Variants of a 65-residue minibinder against a bacterial coiled coil protein

Target, a coiled coil domain-containing protein from Bacteria (possibly one domain of it): MSDKQAYEKKLEAQIDEWNADIDKLKAQAKKASADAEADHEKEIDKLESRRDDMKEKLDELKSASEDAWEDIKDGAESAWSSMSDAVSSAASRF
Starting binder, the first template: SSESESDEDARDRRLIALLLRRMKLRLEFARIELIEDPDSPDGRRRMEAIRREIREVERRIRRLT

Modelled complex:
Amino acid sequence: MSDKQAYEKKLEAQIDEWNADIDKLKAQAKKASADAEADHEKEIDKLESRRDDMKEKLDELKSASEDAWEDIKDGAESAWSSMSDAVSSAASRF
Amino acid sequence: SSESESDEDARDRRLIALLLRRMKLRLEFARIELIEDPDSPDGRRRMEAIRREIREVERRIRRLT
Repeated sequence: MSDKQAYEKKLEAQIDEWNADIDKLKAQAKKASADAEADHEKEIDKLESRRDDMKEKLDELKSASEDAWEDIKDGAESAWSSMSDAVSSAASRF
Repeated sequence: SSESESDEDARDRRLIALLLRRMKLRLEFARIELIEDPDSPDGRRRMEAIRREIREVERRIRRLT
């Protein structure tokens, strides 16, 4: 397995973990009061949006050549930062 | 005796906080592993510290569920 393929597999596994965690947050949000539910839905939407941004990066990586994928990997840092910011925002708002 | 609604709400909030803490820790671990240099002494040290924190958070989650 190439280094590119290994990176793709690890990124895909990470996205799967985010999906599972987001599903748990959604279940907990349904238990909240109506006022809190709206705020929780906004934070969950941000998390899903950032997760989707990373899925786009994964698609770019899958279509990239072995020569080009490291540039795409280097460009992934903003997607990681944006997801980290979304998690921090959710932690302050839940 | 049974748990009150207020106690269940406190447990749910704590569970949410732990889930989000684990997400943050997993993000930082993955960033080092996938974007930075996991094999450097600094990278290995940071990943080991994060792994320990993840195990503690997971223990706390298990006690609440």

The target's site was almost entirely helical. Its greasy and aromatic residues included Y7, L11, W18, L25, W80, M83, V87 and F94, with charged D21, E17, K10 and K24 among them. The binder met it with its first helix. In the starting model, the binder's L15, I16, L19 and L20 lay toward the target's Q28, L25, A90 and F94. Its M23 and L27 covered the middle, around W18, D21, M83 and V87, and its A30, L34 and I35 reached W80, with L34 also touching Y7 and K10. The binder's R22 and R26 formed salt bridges with the target's D21.

Every structure here was a computed model, and each variant was judged better or worse from those models, not from a binding measurement. Each was compared with the template, meaning the best design up to that point.

The first variant was K24P+R26D, both in the middle of the binder's helix. In terms of predicted binding, K24P+R26D was a large step backward from the template, which stayed as it was. K24 had hydrogen bonded to the target's S84 and S88 and packed against V87; P24 kept only the V87 contact. R26 had paired with the target's D21, whereas D26 placed a negative charge near both E17 and D21. Repulsion there probably hurt, as might a proline within a helix, but the two mutations were not separated.

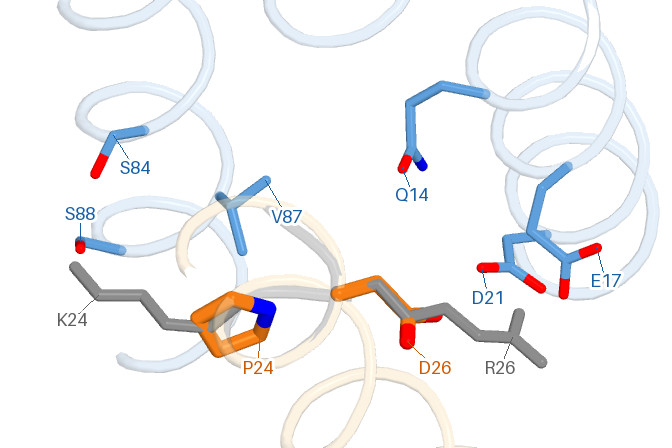
K24P and R26D beside the target's Q14, E17, D21, S84, V87 and S88, with the old side chains gray, the new ones orange and the target's residues blue. The close-ups each come from a single predicted structure, whose polar contacts are dashed; only those that persist from model to model count as bonds in the text.

Next came L15T+M23N+R31Y. It seems that this variant would bind the target far less strongly than the template, by prediction, and it was not carried forward. L15 had packed on the target's Q28 and M23 on D21 and V87, while R31 had made only slight contact with W80, S81 and S84. None of the three new side chains could be placed reliably in the model, so there were no new contacts to read. Two of the mutations replaced greasy side chains with polar ones, a likely loss at a greasy surface, though the share of each is unknown.

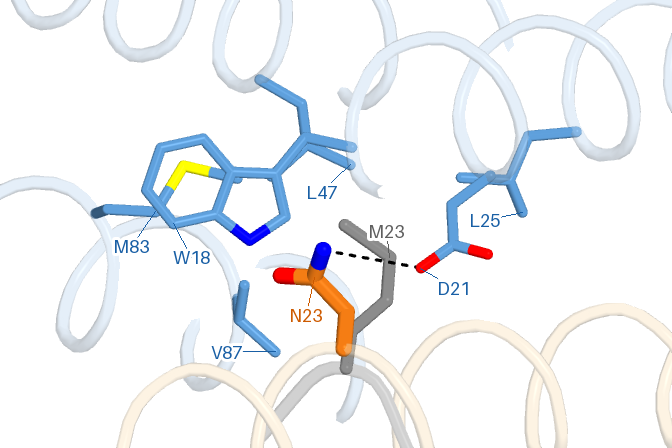
M23N beside the target's W18, D21, L25, L47, M83 and V87.

The third variant was L15W+M23H+A30G. It was thought to leave the binder far less able to bind the target, and the template was kept. W15 moved from the target's Q28 to K24. H23 gained hydrogen bonds to W18 and D21 and still touched V87, while G30 lost the contact A30 had made with Q14 and kept only a faint one with W80. Elsewhere, the binder's I16 gained L25 and the backbone of its L27 hydrogen bonded to W80, but L19 lost L25, K24 lost V87 and R26 lost its salt bridge with D21. The new bonds at H23 evidently did not make up for the rest; glycine's tendency to loosen a helix may have contributed.

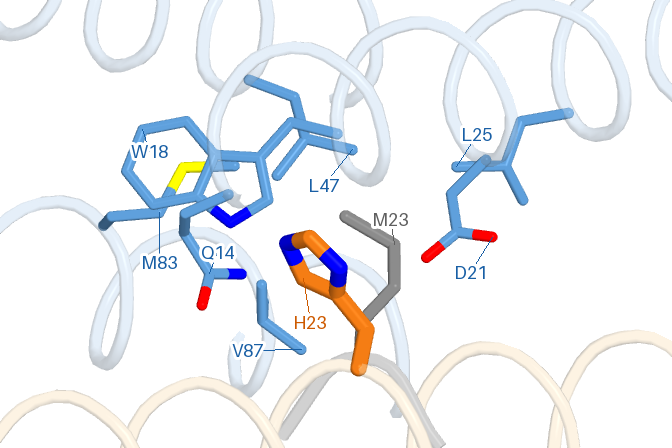
M23H beside the target's Q14, W18, D21, L25, L47, M83 and V87.

The fourth variant was D12N+L27T. Modeling suggested that, upon D12N+L27T, the binder gained affinity for the target, and this became the new template. D12, near the start of the helix, had only grazed the target's Q28 and K31; N12 hydrogen bonded to Q28 through both its side chain and its backbone. L27 had packed on W18, W80, M83, S84 and V87. The smaller T27 gave up M83 and V87 but added a hydrogen bond to W18. The binder's R22 lost its salt bridge with D21, and K24 its bond to S84. The new polar contacts may account for the gain, but the pair was not split.

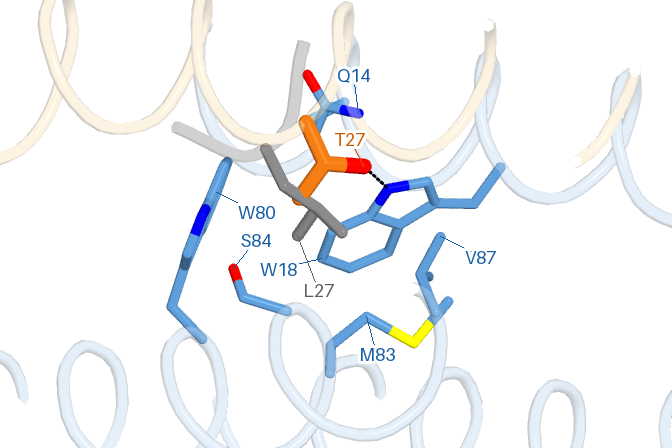
L27T beside the target's Q14, W18, W80, M83, S84 and V87.

The fifth variant was R13Q alone. In terms of predicted binding, R13Q was neither a gain nor a loss relative to the template, which was retained. R13 had hydrogen bonded to the backbone of the target's R93 and packed on F94, at the edge of the site. Q13 only brushed F94, and the binder's N12 lost its bond to the backbone of Q28. The shorter, uncharged side chain gave up contacts without a visible cost, so those contacts probably contributed little.

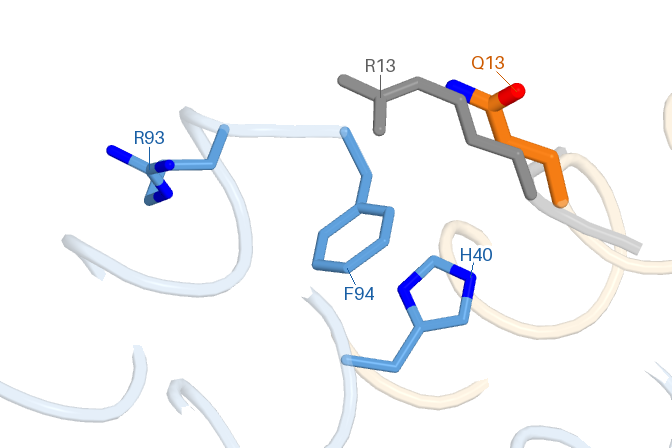
R13Q beside the target's H40, R93 and F94.

A30Q was then tried alone. It seems that the A30Q variant would bind the target about as strongly as the template, by prediction, and the template did not change. A30 had packed on the target's Q14 and W80. Q30 kept Q14 but lost W80, and the binder's T27 lost its packing on W80 too. The longer polar side chain was apparently tolerated, although the contacts do not show what offset the losses.

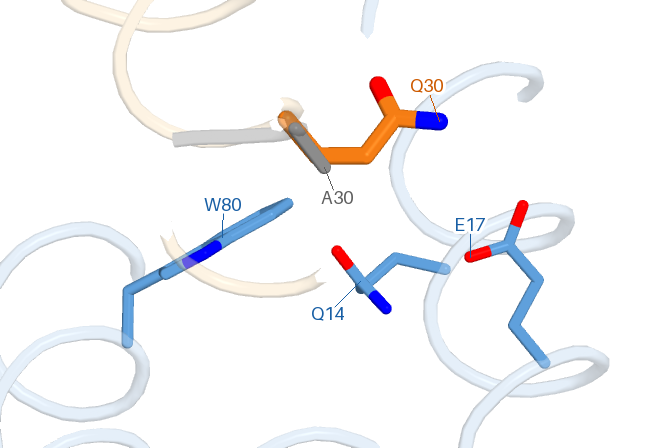
A30Q beside the target's Q14, E17 and W80.

The next variant returned to position 13 with R13K. It was thought to leave the binder just as able to bind the target, and the template stayed in place. K13 made no steady contact, losing both the R93 backbone bond and F94, much as Q13 nearly had. Meanwhile, the binder's R22 regained a salt bridge with D21 and its E33 one with K10. Keeping the positive charge did not preserve the old contacts, which again suggests that this edge position matters little.

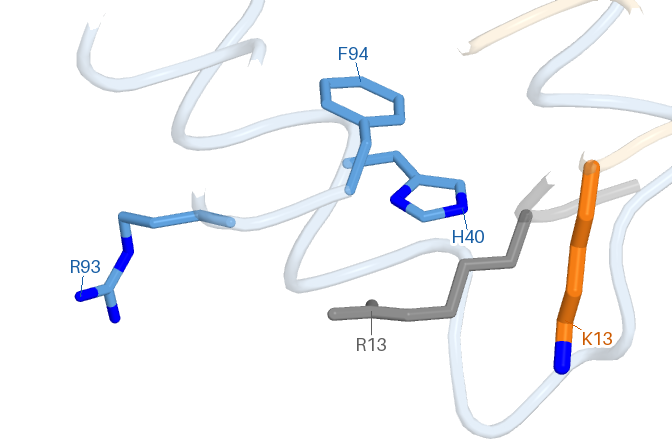
R13K beside the target's H40, R93 and F94.

R26Q followed, alone. Modeling suggested that, upon R26Q, the binder retained its affinity for the target, and the template was unchanged. R26 had formed salt bridges with the target's E17 and D21; Q26, being neutral, could form neither and only skimmed Q14. The binder's R22 took up a salt bridge with D21 and moved out of its unfavorable closeness to K24. That exchange of one charge pair for another may explain the level result.

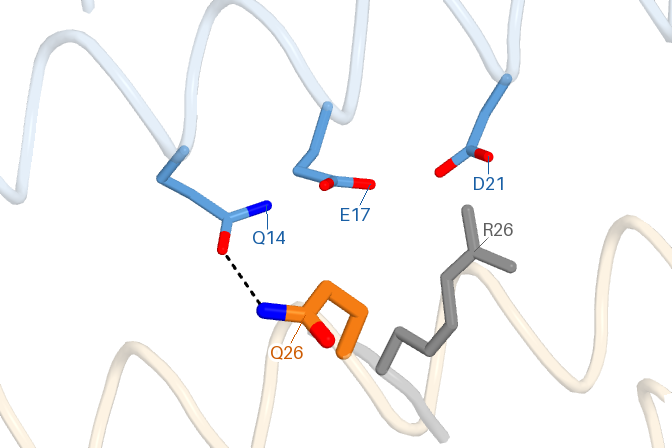
R26Q beside the target's Q14, E17 and D21.

The ninth variant was R31A alone. In terms of predicted binding, R31A was an improvement over the template and replaced it. R31 had packed on the target's W80 and hydrogen bonded to S81. A31 kept W80 and lost the S81 bond. As a single mutation, it can be given the credit, but the contacts do not explain the gain: on paper, one was simply lost.

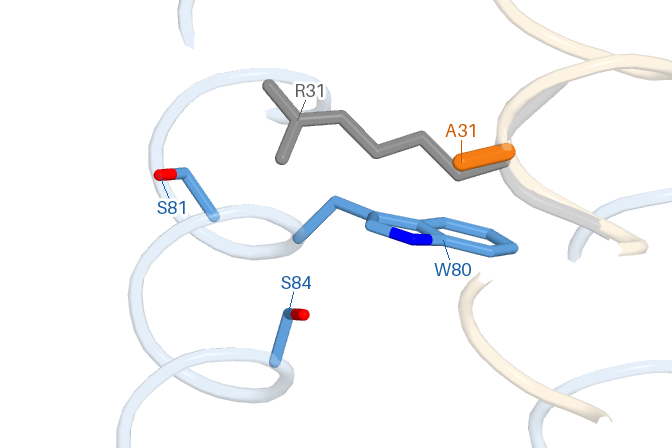
R31A beside the target's W80, S81 and S84.

N12S+K24R+A31K came next. It seems that this variant would bind the target about as strongly as the template, by prediction, and it was not carried forward. S12 lost the hydrogen bonds of N12 to the target's Q28 and only grazed Q28, K31 and A32. R24 still packed on S88, and K31 still packed on W80. Like charge and similar size at position 24 fit the lack of change there, but offsetting effects among the three cannot be excluded.

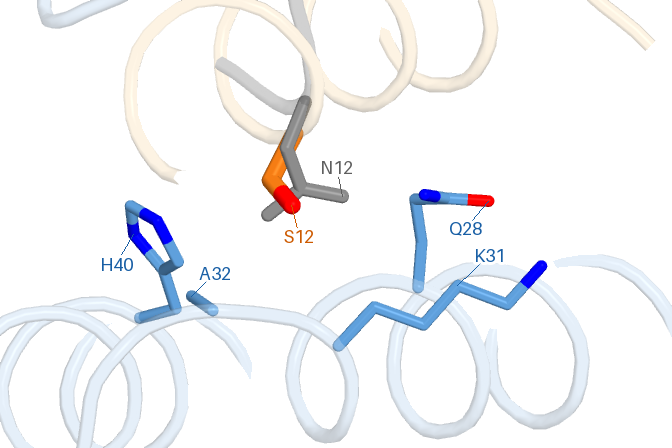
N12S beside the target's Q28, K31, A32 and H40.

The next variant was N12E+L19F+A30S. It was thought to leave the binder less able to bind the target, and the template was kept. E12 lost the bonds to Q28. F19 packed on K24, L25 and Q28, where L19 had touched only L25, and S30 added a hydrogen bond to Q14 while keeping W80. The backbone of the binder's T27 also gained a bond to W80, but its D9 lost those to S33. The contacts do not settle the cause, since N12S had lost the same Q28 bonds without a drop.

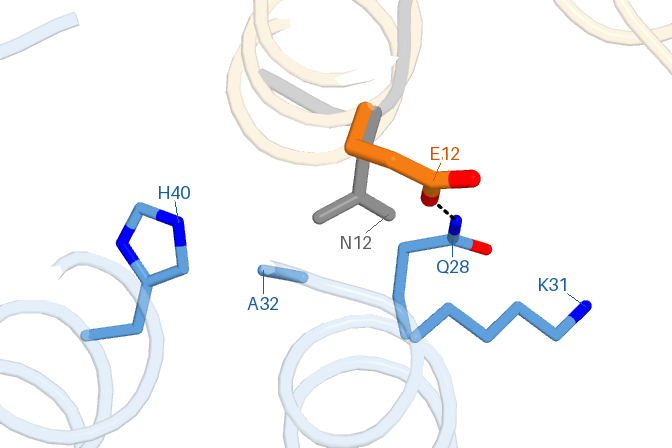
N12E beside the target's Q28, K31, A32 and H40.

I16F+K24Y+I35F was the twelfth variant. Modeling suggested that, upon these mutations, the binder gained affinity for the target, and it became the new template. F16 kept the target's Q28, H40 and F94 and added L25 and I44. Y24 packed on V87 as well as S88, and F35 added Y7 and A76 to E77 and W80. The binder's N12 now bonded to the backbone of K31, while D9 lost a bond to the backbone of S33 and L20 lost F94. Larger aromatic side chains probably covered more of the greasy surface, though no one of the three can be singled out.

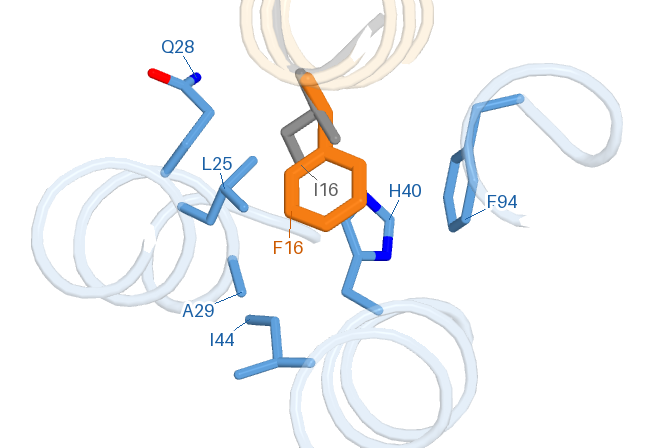
I16F beside the target's L25, Q28, A29, H40, I44 and F94.

The thirteenth variant was S2N+D9E+R13Q. In terms of predicted binding, it was neither a gain nor a loss relative to the template, which was retained. Position 2, in a loop, touched nothing steadily before or after. E9 hydrogen bonded to the target's S33, which D9 had only grazed, while Q13 again lost the R93 backbone bond and most of F94. Small changes at the edge of the site may simply have had little effect.

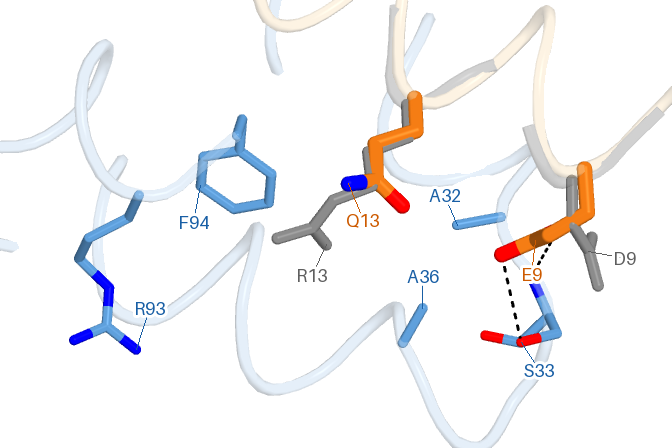
D9E and R13Q beside the target's A32, S33, A36, R93 and F94.

Next was A17R+Y24W+E28D. It seems that this variant would bind the target about as strongly as the template, by prediction, and nothing was carried forward. R17 kept F94 and added a hydrogen bond to its backbone. W24 kept V87 and S88 and added S84, by both packing and a hydrogen bond, and D28 kept the bond E28 had made to S84. One aromatic side chain for another, and one acid for another, were conservative changes, which may be why little moved.

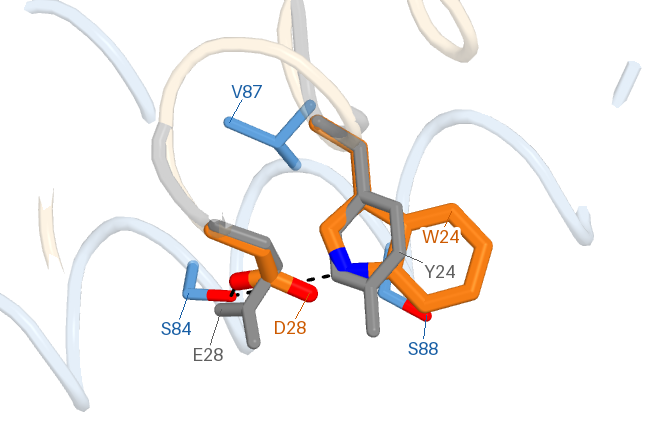
Y24W and E28D beside the target's S84, V87 and S88.

A30Q+L34I+F35M followed. It was thought to leave the binder just as able to bind the target, and the template stayed. Q30 packed on Q14 as well as W80, and I34 kept Y7, K10 and W80. M35 held E77 and W80 but lost Y7 and A76. All the greasy positions stayed greasy, which probably helped keep the level.

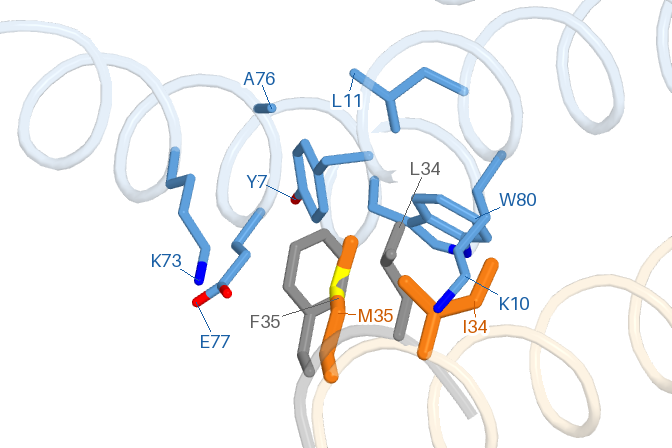
L34I and F35M beside the target's Y7, K10, L11, K73, A76, E77 and W80.

The last variant was L15I+A30Q. Modeling suggested that, upon L15I+A30Q, the binder retained its affinity for the target, so the template stood. I15 packed on Q28 as L15 had, and Q30 again touched Q14 and W80. Elsewhere, the binder's D9 bonded to the backbone of S33, L20 gained V87 and Y24 gained S84. Leucine and isoleucine are alike in size and greasiness, which fits the even result.

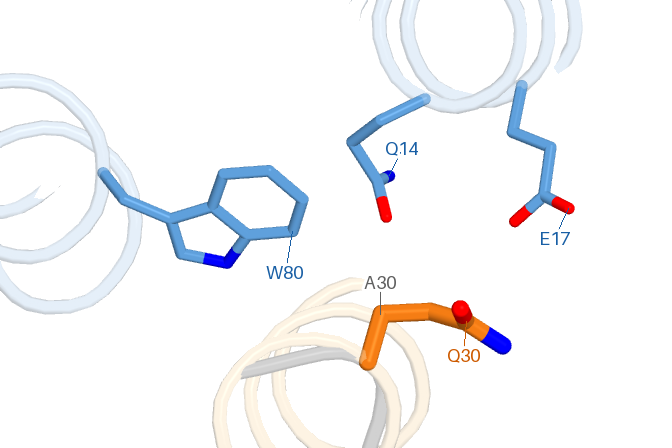
A30Q beside the target's Q14, E17 and W80.

The best design overall was therefore the I16F+K24Y+I35F variant, which also carried D12N, L27T and R31A. It was predicted to bind far better than the starting design, with a confidently modeled interface.

Final binder: SSESESDEDARNRRLFALLLRRMYLRTEFAAIELFEDPDSPDGRRRMEAIRREIREVERRIRRLT

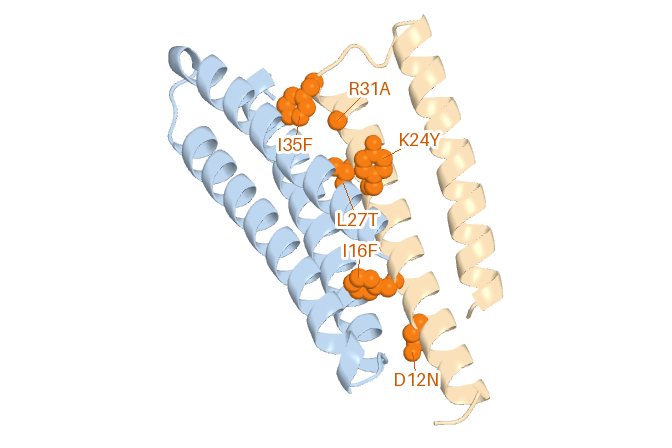
The whole final complex, with the target pale blue, the binder pale orange and the side chains that differ from the start shown as orange spheres.

Taken together, the predictions favor one binder helix with a greasy face. Positions 16, 19, 20, 23, 34 and 35 carry much of it, against the target's L25, V87, A90, F94, W18, Y7 and W80. Phenylalanine at 16 and 35 and an aromatic at 24 came with a gain, though only together, and methionine at 35 was tolerated. Leucine or isoleucine suited 15 and 34. Threonine at 27, bonded to W18, arrived with a gain shared with N12. Alanine at 31 has the clearest support, having been tested alone.

Other positions were more forgiving. Position 13 accepted glutamine or lysine, position 30 accepted glutamine, and position 26 did not need its positive charge. The predictions advise against an acid at 26, facing E17 and D21, and against proline at 24, though these were tried only together. Polar replacements at 15 and 23, glycine at 30 and glutamate at 12 also appeared only in variants that fell back, so they are best treated with caution rather than ruled out.